# Reading an antibody interface on a hemerythrin-like protein

The target is a hemerythrin-like metal-binding protein from Pseudodesulfovibrio.

Target sequence: MGLIDWDETMSVGVEEIDIQHRQLILLVNESYEALQRHDEDKIPALLEKMKEYAAVHFETEESYMKRNNYPGLEAHKLKHVRFKKDVEEFQQKKYEKTNLSKLFVYLSRWLTRHIMDEDKRYTVYMRSKA

Starting antibody Fv, with heavy (HC) and light (LC) chains each numbered sequentially: VH: EVQLVESGGGLVQPGGSLRLSCAASGFTFSSYTMHWVRQATGKGLEWVSGINPLGGTFYPDSVKGRFTISRENAKNSLYLQMNSLRAGDTAVYYCARDEADEDLEGIIMDVWGQGTTVTVSS VL: DIQMTQSPSTLSASVGDRVTITCRASQSIDDELAWYQQKPGKAPKLLIYKASNLQSGVPSRFSGSGSGTEFTLTISSLQPDDFATYYCKQDLLPPTFGQGTKVEIK

This is the structural model for those sequences.
Amino acid sequence: MGLIDWDETMSVGVEEIDIQHRQLILLVNESYEALQRHDEDKIPALLEKMKEYAAVHFETEESYMKRNNYPGLEAHKLKHVRFKKDVEEFQQKKYEKTNLSKLFVYLSRWLTRHIMDEDKRYTVYMRSKA
Amino acid sequence: EVQLVESGGGLVQPGGSLRLSCAASGFTFSSYTMHWVRQATGKGLEWVSGINPLGGTFYPDSVKGRFTISRENAKNSLYLQMNSLRAGDTAVYYCARDEADEDLEGIIMDVWGQGTTVTVSS
Amino acid sequence: DIQMTQSPSTLSASVGDRVTITCRASQSIDDELAWYQQKPGKAPKLLIYKASNLQSGVPSRFSGSGSGTEFTLTISSLQPDDFATYYCKQDLLPPTFGQGTKVEIK
């Protein structure tokens, strides 16, 4: 069982964003499963892939928000910057069980808020413009 | 006021099944990771399961495959399905809320229910 | 899993005493430690989180310190309401508890 199980209640109503959320979840789950199998050697490469994909995803989200004049764009960008800094700070630490457990709790909480609060607020805004 | 109320405990034979419920109120249930923690009579506390808002579930080896945590966010309800029960599962079972502050990196159970008692009689 | 060991298992004290309880982790947990108080027939109550942060509503006579593998809960002047069992818990996944320290009337 992964750290996050996708279901349709997590959809934000934008197909490209939903696909990207699913891919982030897969990378996070793969990293978590590697920890559970004691394959910690695989986690640095997976975390780097997750970070790179998150950057692509954030650019996509910010582009949608900018094109649609979302008033929350700048606040949302700051959360993306904070995430990148937090992951980079983790990458400078030893990849040992204590630090990895902190990372997975952080990722679980961050993705929850990102998908269920932040991105859904954007789609509610887009519906109100209709 | 934040409140958690467990129910569904009782007496059950070894090999039997039981479903526990936890009713939450006073907070946005759908935003929080939730846990079950148990305590056998006169013993310490043992974490049993967790579920995050996105449905990811967590189990220690002692209950993996036998217990299933689930939630209904629309009903502010948390559940624990317990199968293949053993005498060692006899305990008070607590529902607990995990802190949702993104500045905190640990599992921090800040609100607890009063517990429901499960007795597995051999 | 990270094993948490508390010392002492039972402690006898009088009102007004300074009480110290220690908790040791089997490996470093940085500051990811919480302290809980439990009275008979009641649920645990969070006292301290992240080793040293006092939970809202908890009296200031409680304090926590430590990092890495060694942690301490201190009650500066024991009150009648403080006779209880105290548990440390490490906050990593999977979370684990110490076996408890019962603080009794001397």

All structures and outcomes here are computed predictions, and real binding may differ.

## Around the target's Lys102 and N-terminus

Problem: LC Leu92 rests against the target's Thr98, Ser101 and Lys102. Does LC Leu92Phe favour or disfavour binding compared with the reference, meaning the best design so far?

Solution: It disfavours predicted binding. The mutant has no reliable pose, so contacts cannot explain why.

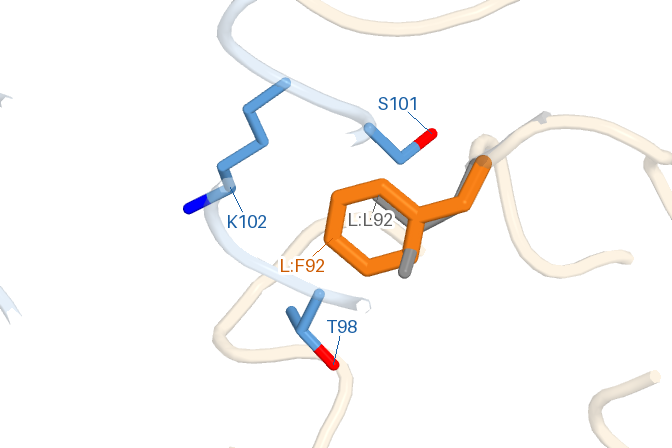
LC Leu92Phe overlaid on the reference pose, with the old side chain gray, the new one orange and target Thr98, Ser101 and Lys102 blue. The close-ups each come from a single predicted structure, whose polar contacts are dashed; the text follows the consensus of the predictions, so the two can differ.

Problem: HC Ile108 grazes target Arg109, and LC Glu32 lies against target Lys102. How does binding shift, if at all, with HC Ile108Trp + LC Glu32Gln?

Solution: Predicted binding shifts downward, and the pose becomes uncertain. Either added bulk or the lost negative charge near Lys102 could be responsible.

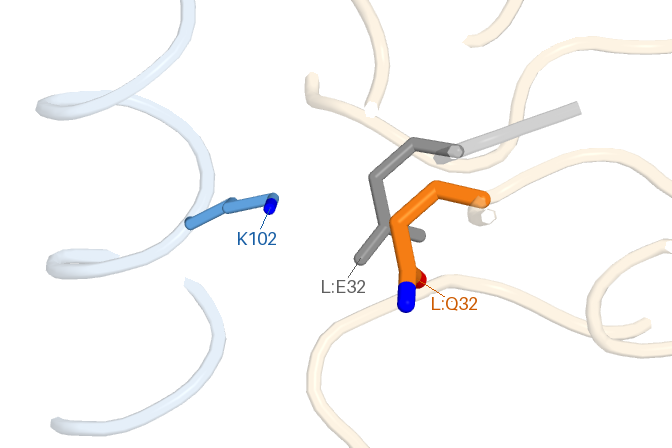
LC Glu32Gln beside target Lys102.

Problem: HC Gly56 brushes the target's Gly2, Leu3, Ile4 and Asp5. Does HC Gly56Thr help or hurt?

Solution: It is predicted to hurt, leaving no dependable pose. This spot may need glycine's small size or backbone freedom.

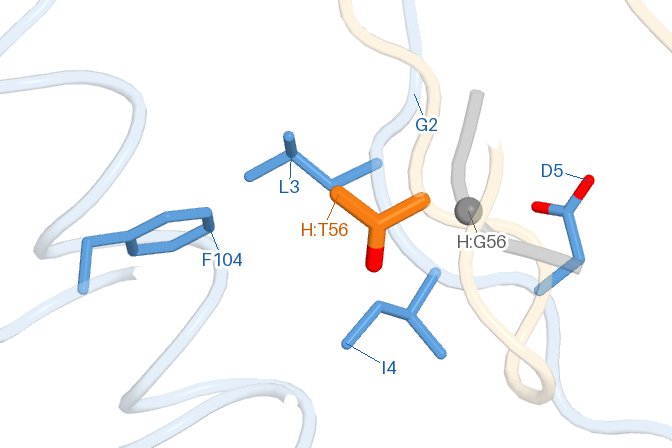
HC Gly56Thr beside target Gly2, Leu3, Ile4 and Asp5.

Problem: HC Glu105 sits against target Lys102. Is a colleague right that HC Glu105Leu binds more poorly than the reference?

Solution: No, predicted binding is comparable, and the reference stays. Leucine touches target Phe90 and Tyr106 as well as Lys102, and LC Glu32 gains a salt bridge to Lys102. HC Asp103 loses its bridge to target Arg82, however, so gains and losses may cancel.

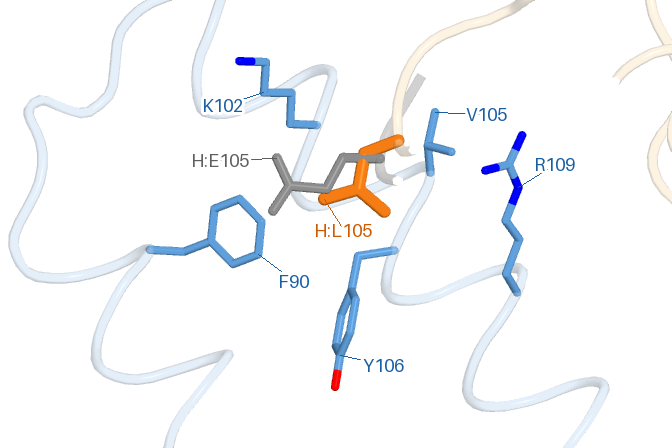
HC Glu105Leu among target Phe90, Lys102 and Tyr106.

## Along the helix from Ser101 to Asp117

Problem: HC Ser31 makes no steady contact, while LC Leu93 touches target Tyr32 and hydrogen-bonds through its backbone to target Ser101. What is the binding outcome of HC Ser31Arg + LC Leu93Ile?

Solution: A predicted improvement, and this mutant becomes the reference. Arginine forms a salt bridge with target Asp117, isoleucine keeps both of leucine's contacts, and HC Asn52 loses its hydrogen bonds to target Leu3 and Ser108. The new charge pair is a plausible cause, but neither change is tested alone.

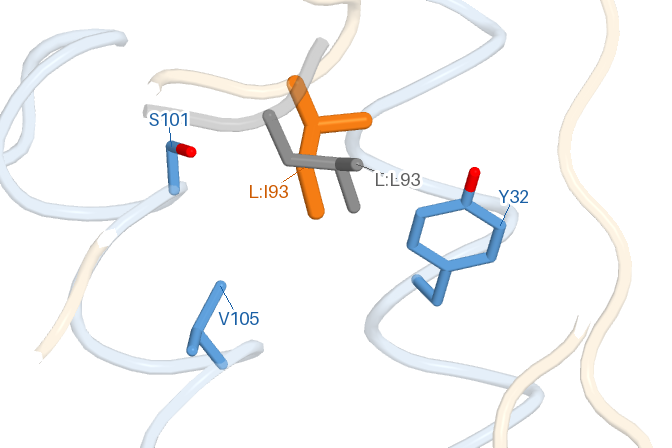
LC Leu93Ile beside target Tyr32, Ser101 and Val105.

Problem: LC Ile93 contacts target Tyr32 and Ser101, and LC Pro94 just reaches target Lys97. Is LC Ile93Asp + LC Pro94Tyr neutral for binding?

Solution: No, it is predicted to be very detrimental, with no trustworthy pose. A charge may sit badly against Tyr32, or the loop may need its proline.

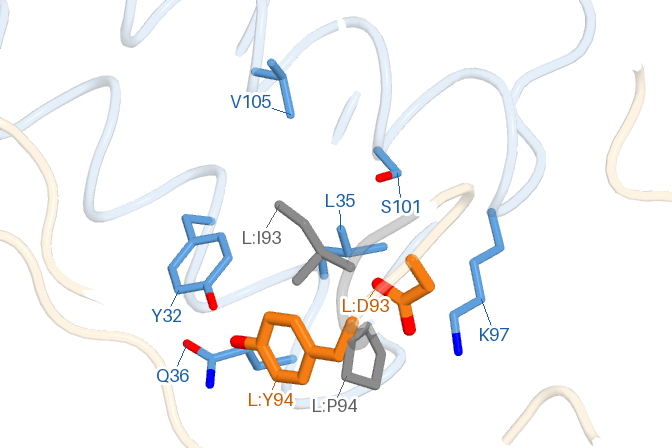
LC Ile93Asp + LC Pro94Tyr overlaid on the reference pose near target Tyr32, Lys97 and Ser101.

Problem: The backbone of HC Gly106 hydrogen-bonds to target Arg109, and LC Asp30 forms a salt bridge with target Lys102. Does HC Gly106Ser + LC Asp30Pro favour or disfavour binding?

Solution: It strongly disfavours predicted binding. Serine keeps the backbone bond, but proline loses the salt bridge and only skims target Thr98. The pose shifts, restoring HC Asn52's hydrogen bonds while HC Glu99 and HC Asp101 release Arg109. Weaker anchoring at both basic residues may explain the drop.

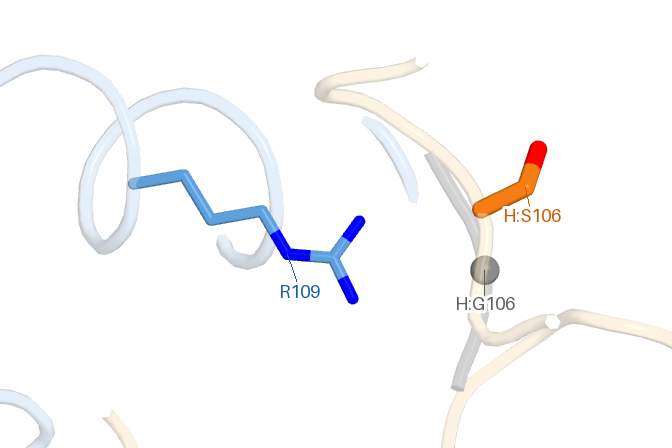
HC Gly106Ser beside target Arg109.

Problem: HC Asp98 forms a salt bridge with target Arg109. Which way, if any, does binding shift with HC Asp98Gly?

Solution: Sharply downward in the prediction, with no settled pose. Glycine removes a countercharge for Arg109 and may also loosen CDR-H3, the loop that holds it.

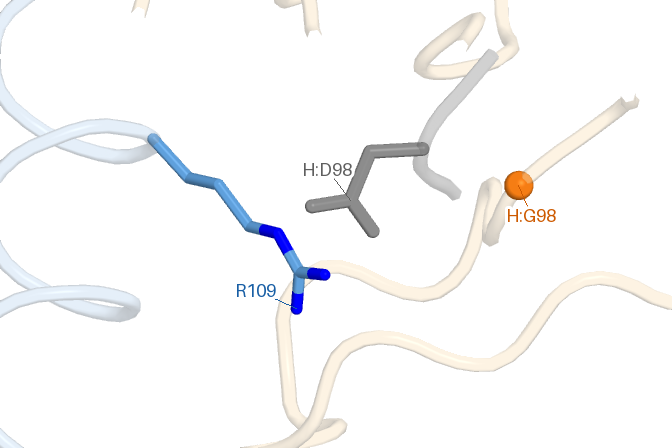
HC Asp98Gly beside target Arg109.

## The surface facing CDR-H2

Problem: HC Asn52 now makes only slight contact with target Ser108. Does HC Asn52Phe help or hurt?

Solution: It is predicted to help greatly, giving a new reference. The ring packs against target Leu3, Tyr32 and Ser108, while nearby HC Leu54 gains contacts with target Met10 and Met116 and a backbone hydrogen bond with target Asp5. Phenylalanine probably fills a largely nonpolar space that asparagine left open.

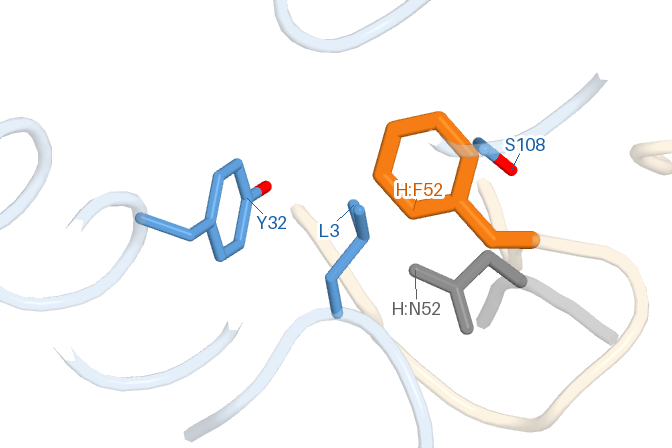
HC Asn52Phe among target Leu3, Tyr32 and Ser108.

Problem: HC Phe52 lies against target Leu3, Tyr32 and Ser108. Is it true, as a colleague thinks, that HC Phe52Gly binds more poorly?

Solution: Yes, predicted binding is far poorer. Glycine makes no lasting target contact, supporting the idea that this space needs filling.

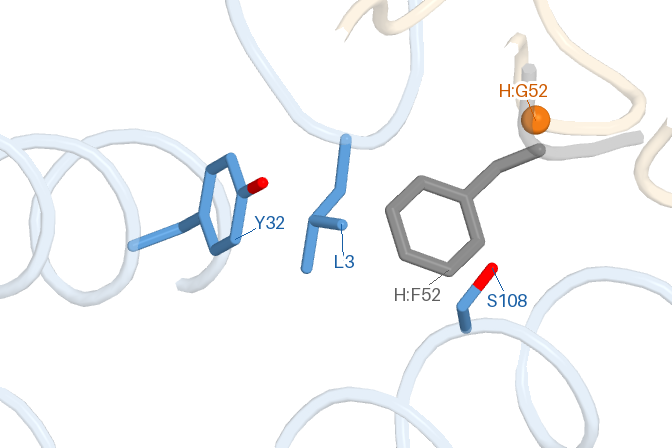
HC Phe52Gly among target Leu3, Tyr32 and Ser108.

Problem: HC Pro53 packs against target Thr112. What is the binding outcome of HC Pro53Tyr?

Solution: A large predicted reduction, without a credible pose. Proline's compact ring may both fit against the helix and fix the loop's turn.

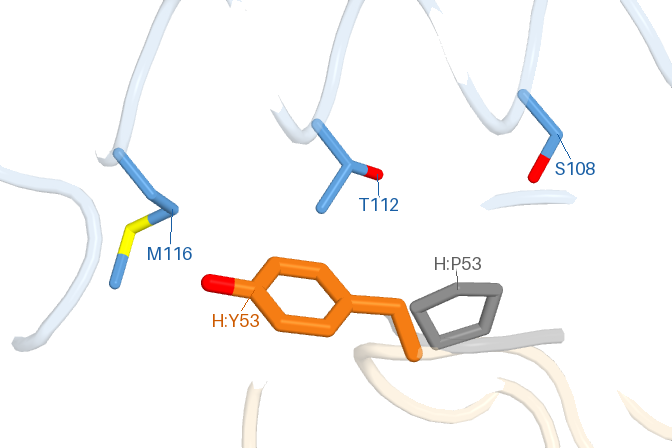
HC Pro53Tyr near target Ser108, Thr112 and Met116.

Problem: HC Leu54 nestles among target Ile4, Met10, Thr112 and Met116, and HC Asp103 forms a salt bridge with target Arg82. Is HC Leu54Phe + HC Asp103Ile neutral?

Solution: No, it is highly detrimental to predicted binding. Phenylalanine trades Ile4 for target Asp7, isoleucine trades the salt bridge for contact with target Tyr106, and HC Pro53 leaves Thr112. The ring may displace CDR-H2, though the lost charge pair could also matter.

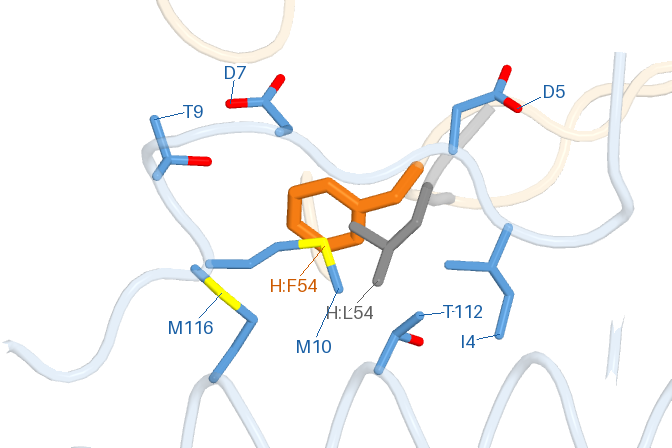
HC Leu54Phe among target Ile4, Asp7, Met10, Thr112 and Met116.

## Between the Lys102 patch and the N-terminal loop

Problem: HC Glu105 now touches target Phe90 and Lys102, and LC Leu92 touches target Thr98 and Ser101. Does HC Glu105Leu + LC Leu92Phe favour or disfavour binding?

Solution: It favours predicted binding and becomes the reference. Leucine covers Lys102 and target Tyr106, while phenylalanine adds Lys102 to the old contacts. HC Phe52 reaches target Val105, and the HC Thr57 backbone bonds to target Tyr32 and Gln36. Neither change helped alone in the starting design, so the gain may depend on their pairing or on the changes adopted since.

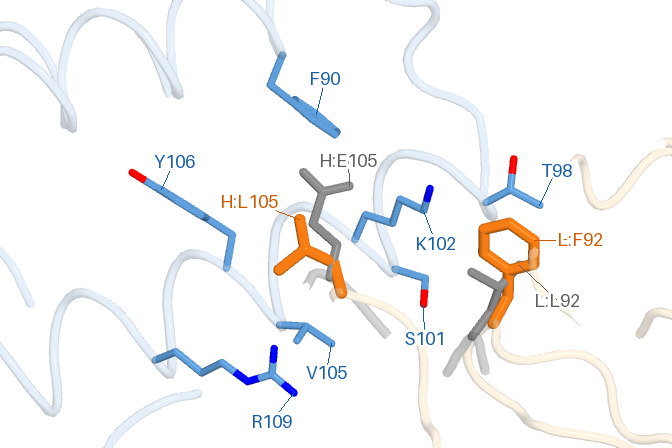
HC Glu105Leu + LC Leu92Phe around target Thr98, Ser101, Lys102 and Tyr106.

Problem: HC Leu54 packs against target Ile4, Met10 and Thr112, and the LC Ile93 backbone bonds to target Ser101. How, if at all, does binding shift with HC Leu54Phe + LC Ile93Thr?

Solution: Predicted binding shifts steeply downward. Threonine still hydrogen-bonds to Ser101, but phenylalanine again leaves Ile4 and touches target Asp7. HC Phe52 and HC Thr57 both lose target Tyr32. Two poor mutants now share the ring at HC 54, suggesting a bad fit without isolating it.

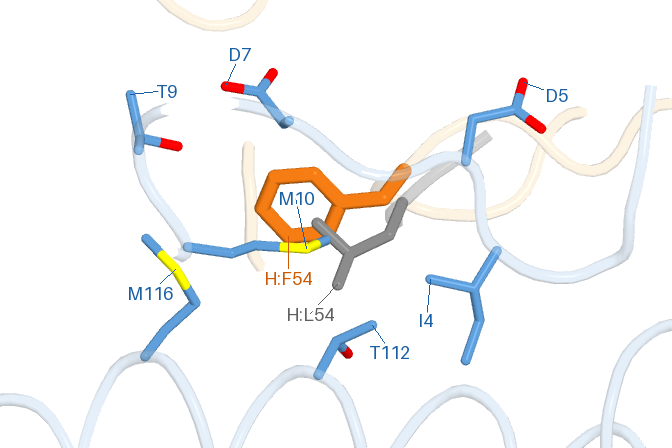
HC Leu54Phe near target Ile4, Asp5, Asp7 and Met10.

Problem: HC Leu54 sits in that same nonpolar patch with a backbone bond to target Asp5, and HC Gly56 pairs backbones with target Leu3. Does HC Leu54Lys + HC Gly56Asp help or hurt?

Solution: It hurts badly in the prediction. The antibody adopts a different pose, where lysine pairs with target Asp86 but lies near the like-charged Arg82, and aspartate pairs with target Arg82 and Lys85. These salt bridges apparently cannot replace the original packing and backbone bonds.

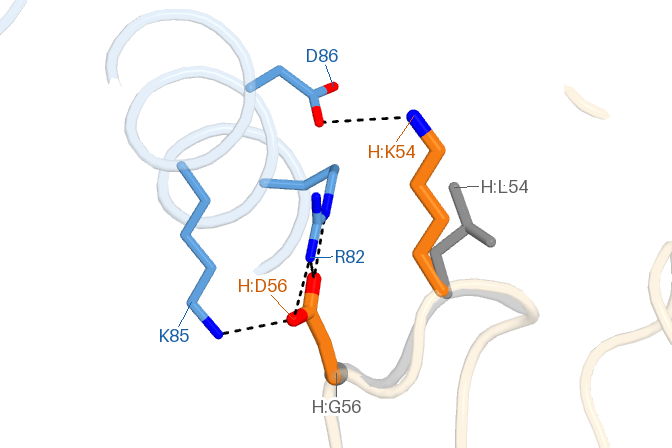
HC Leu54Lys + HC Gly56Asp near target Arg82, Lys85 and Asp86, with the reference overlaid on the mutant's pose.

Problem: HC Pro53 rests on target Thr112, and the LC Ile93 backbone bonds to target Ser101. Is a colleague right to expect poorer binding from HC Pro53Val + LC Ile93Leu?

Solution: Yes, predicted binding is much poorer. Leucine keeps the Ser101 bond, but valine hardly reaches Thr112, and HC Thr57 loses its bond to target Gln36. Losing proline may again unsettle the loop, although the return to leucine could contribute.

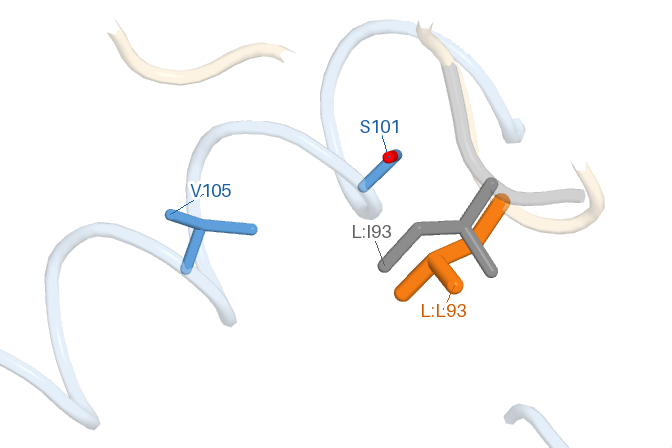
LC Ile93Leu beside target Ser101 and Val105.

## What the target wants

The best design carries HC Ser31Arg + HC Asn52Phe + HC Glu105Leu + LC Leu92Phe + LC Leu93Ile. It has a confident modelled interface and is predicted to bind far better than the start.

Final sequence: VH: EVQLVESGGGLVQPGGSLRLSCAASGFTFSRYTMHWVRQATGKGLEWVSGIFPLGGTFYPDSVKGRFTISRENAKNSLYLQMNSLRAGDTAVYYCARDEADEDLLGIIMDVWGQGTTVTVSS VL: DIQMTQSPSTLSASVGDRVTITCRASQSIDDELAWYQQKPGKAPKLLIYKASNLQSGVPSRFSGSGSGTEFTLTISSLQPDDFATYYCKQDFIPPTFGQGTKVEIK

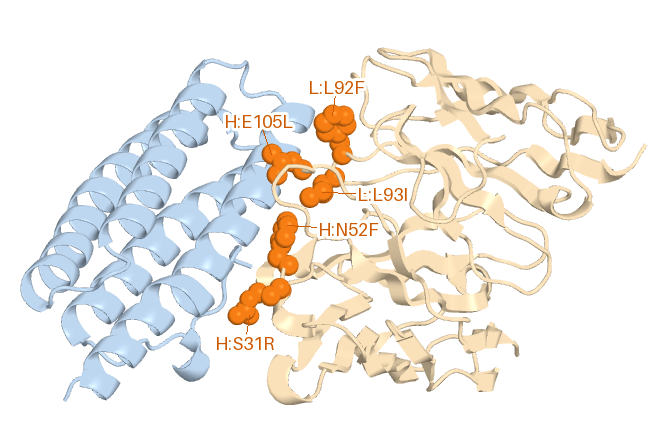
The whole final complex, with the target pale blue, the antibody pale orange and changed side chains as orange spheres.

The predictions favour a close nonpolar fit from CDR-H2. The clearest gain is an aromatic ring at HC 52, against target Leu3, Tyr32, Val105 and Ser108. Beside it they favour proline at HC 53 on target Thr112, leucine at HC 54 against target Ile4 and Met10, and glycine at HC 56.

Along the target's helix, they favour keeping HC Asp98 and the CDR-H3 backbone bonds to Arg109, with HC Glu102 opposite Arg113 and LC Glu32 opposite Lys102. HC Arg31, facing target Asp117, and LC Ile93 are supported only as a pair, as are the nonpolar HC Leu105 and LC Phe92 around Lys102.

The predictions argue against emptying HC 52, replacing HC Pro53 or HC Gly56, and removing HC Asp98's charge. On evidence from combined changes, they also disfavour a ring or charge at HC 54 and a polar side chain at LC 93.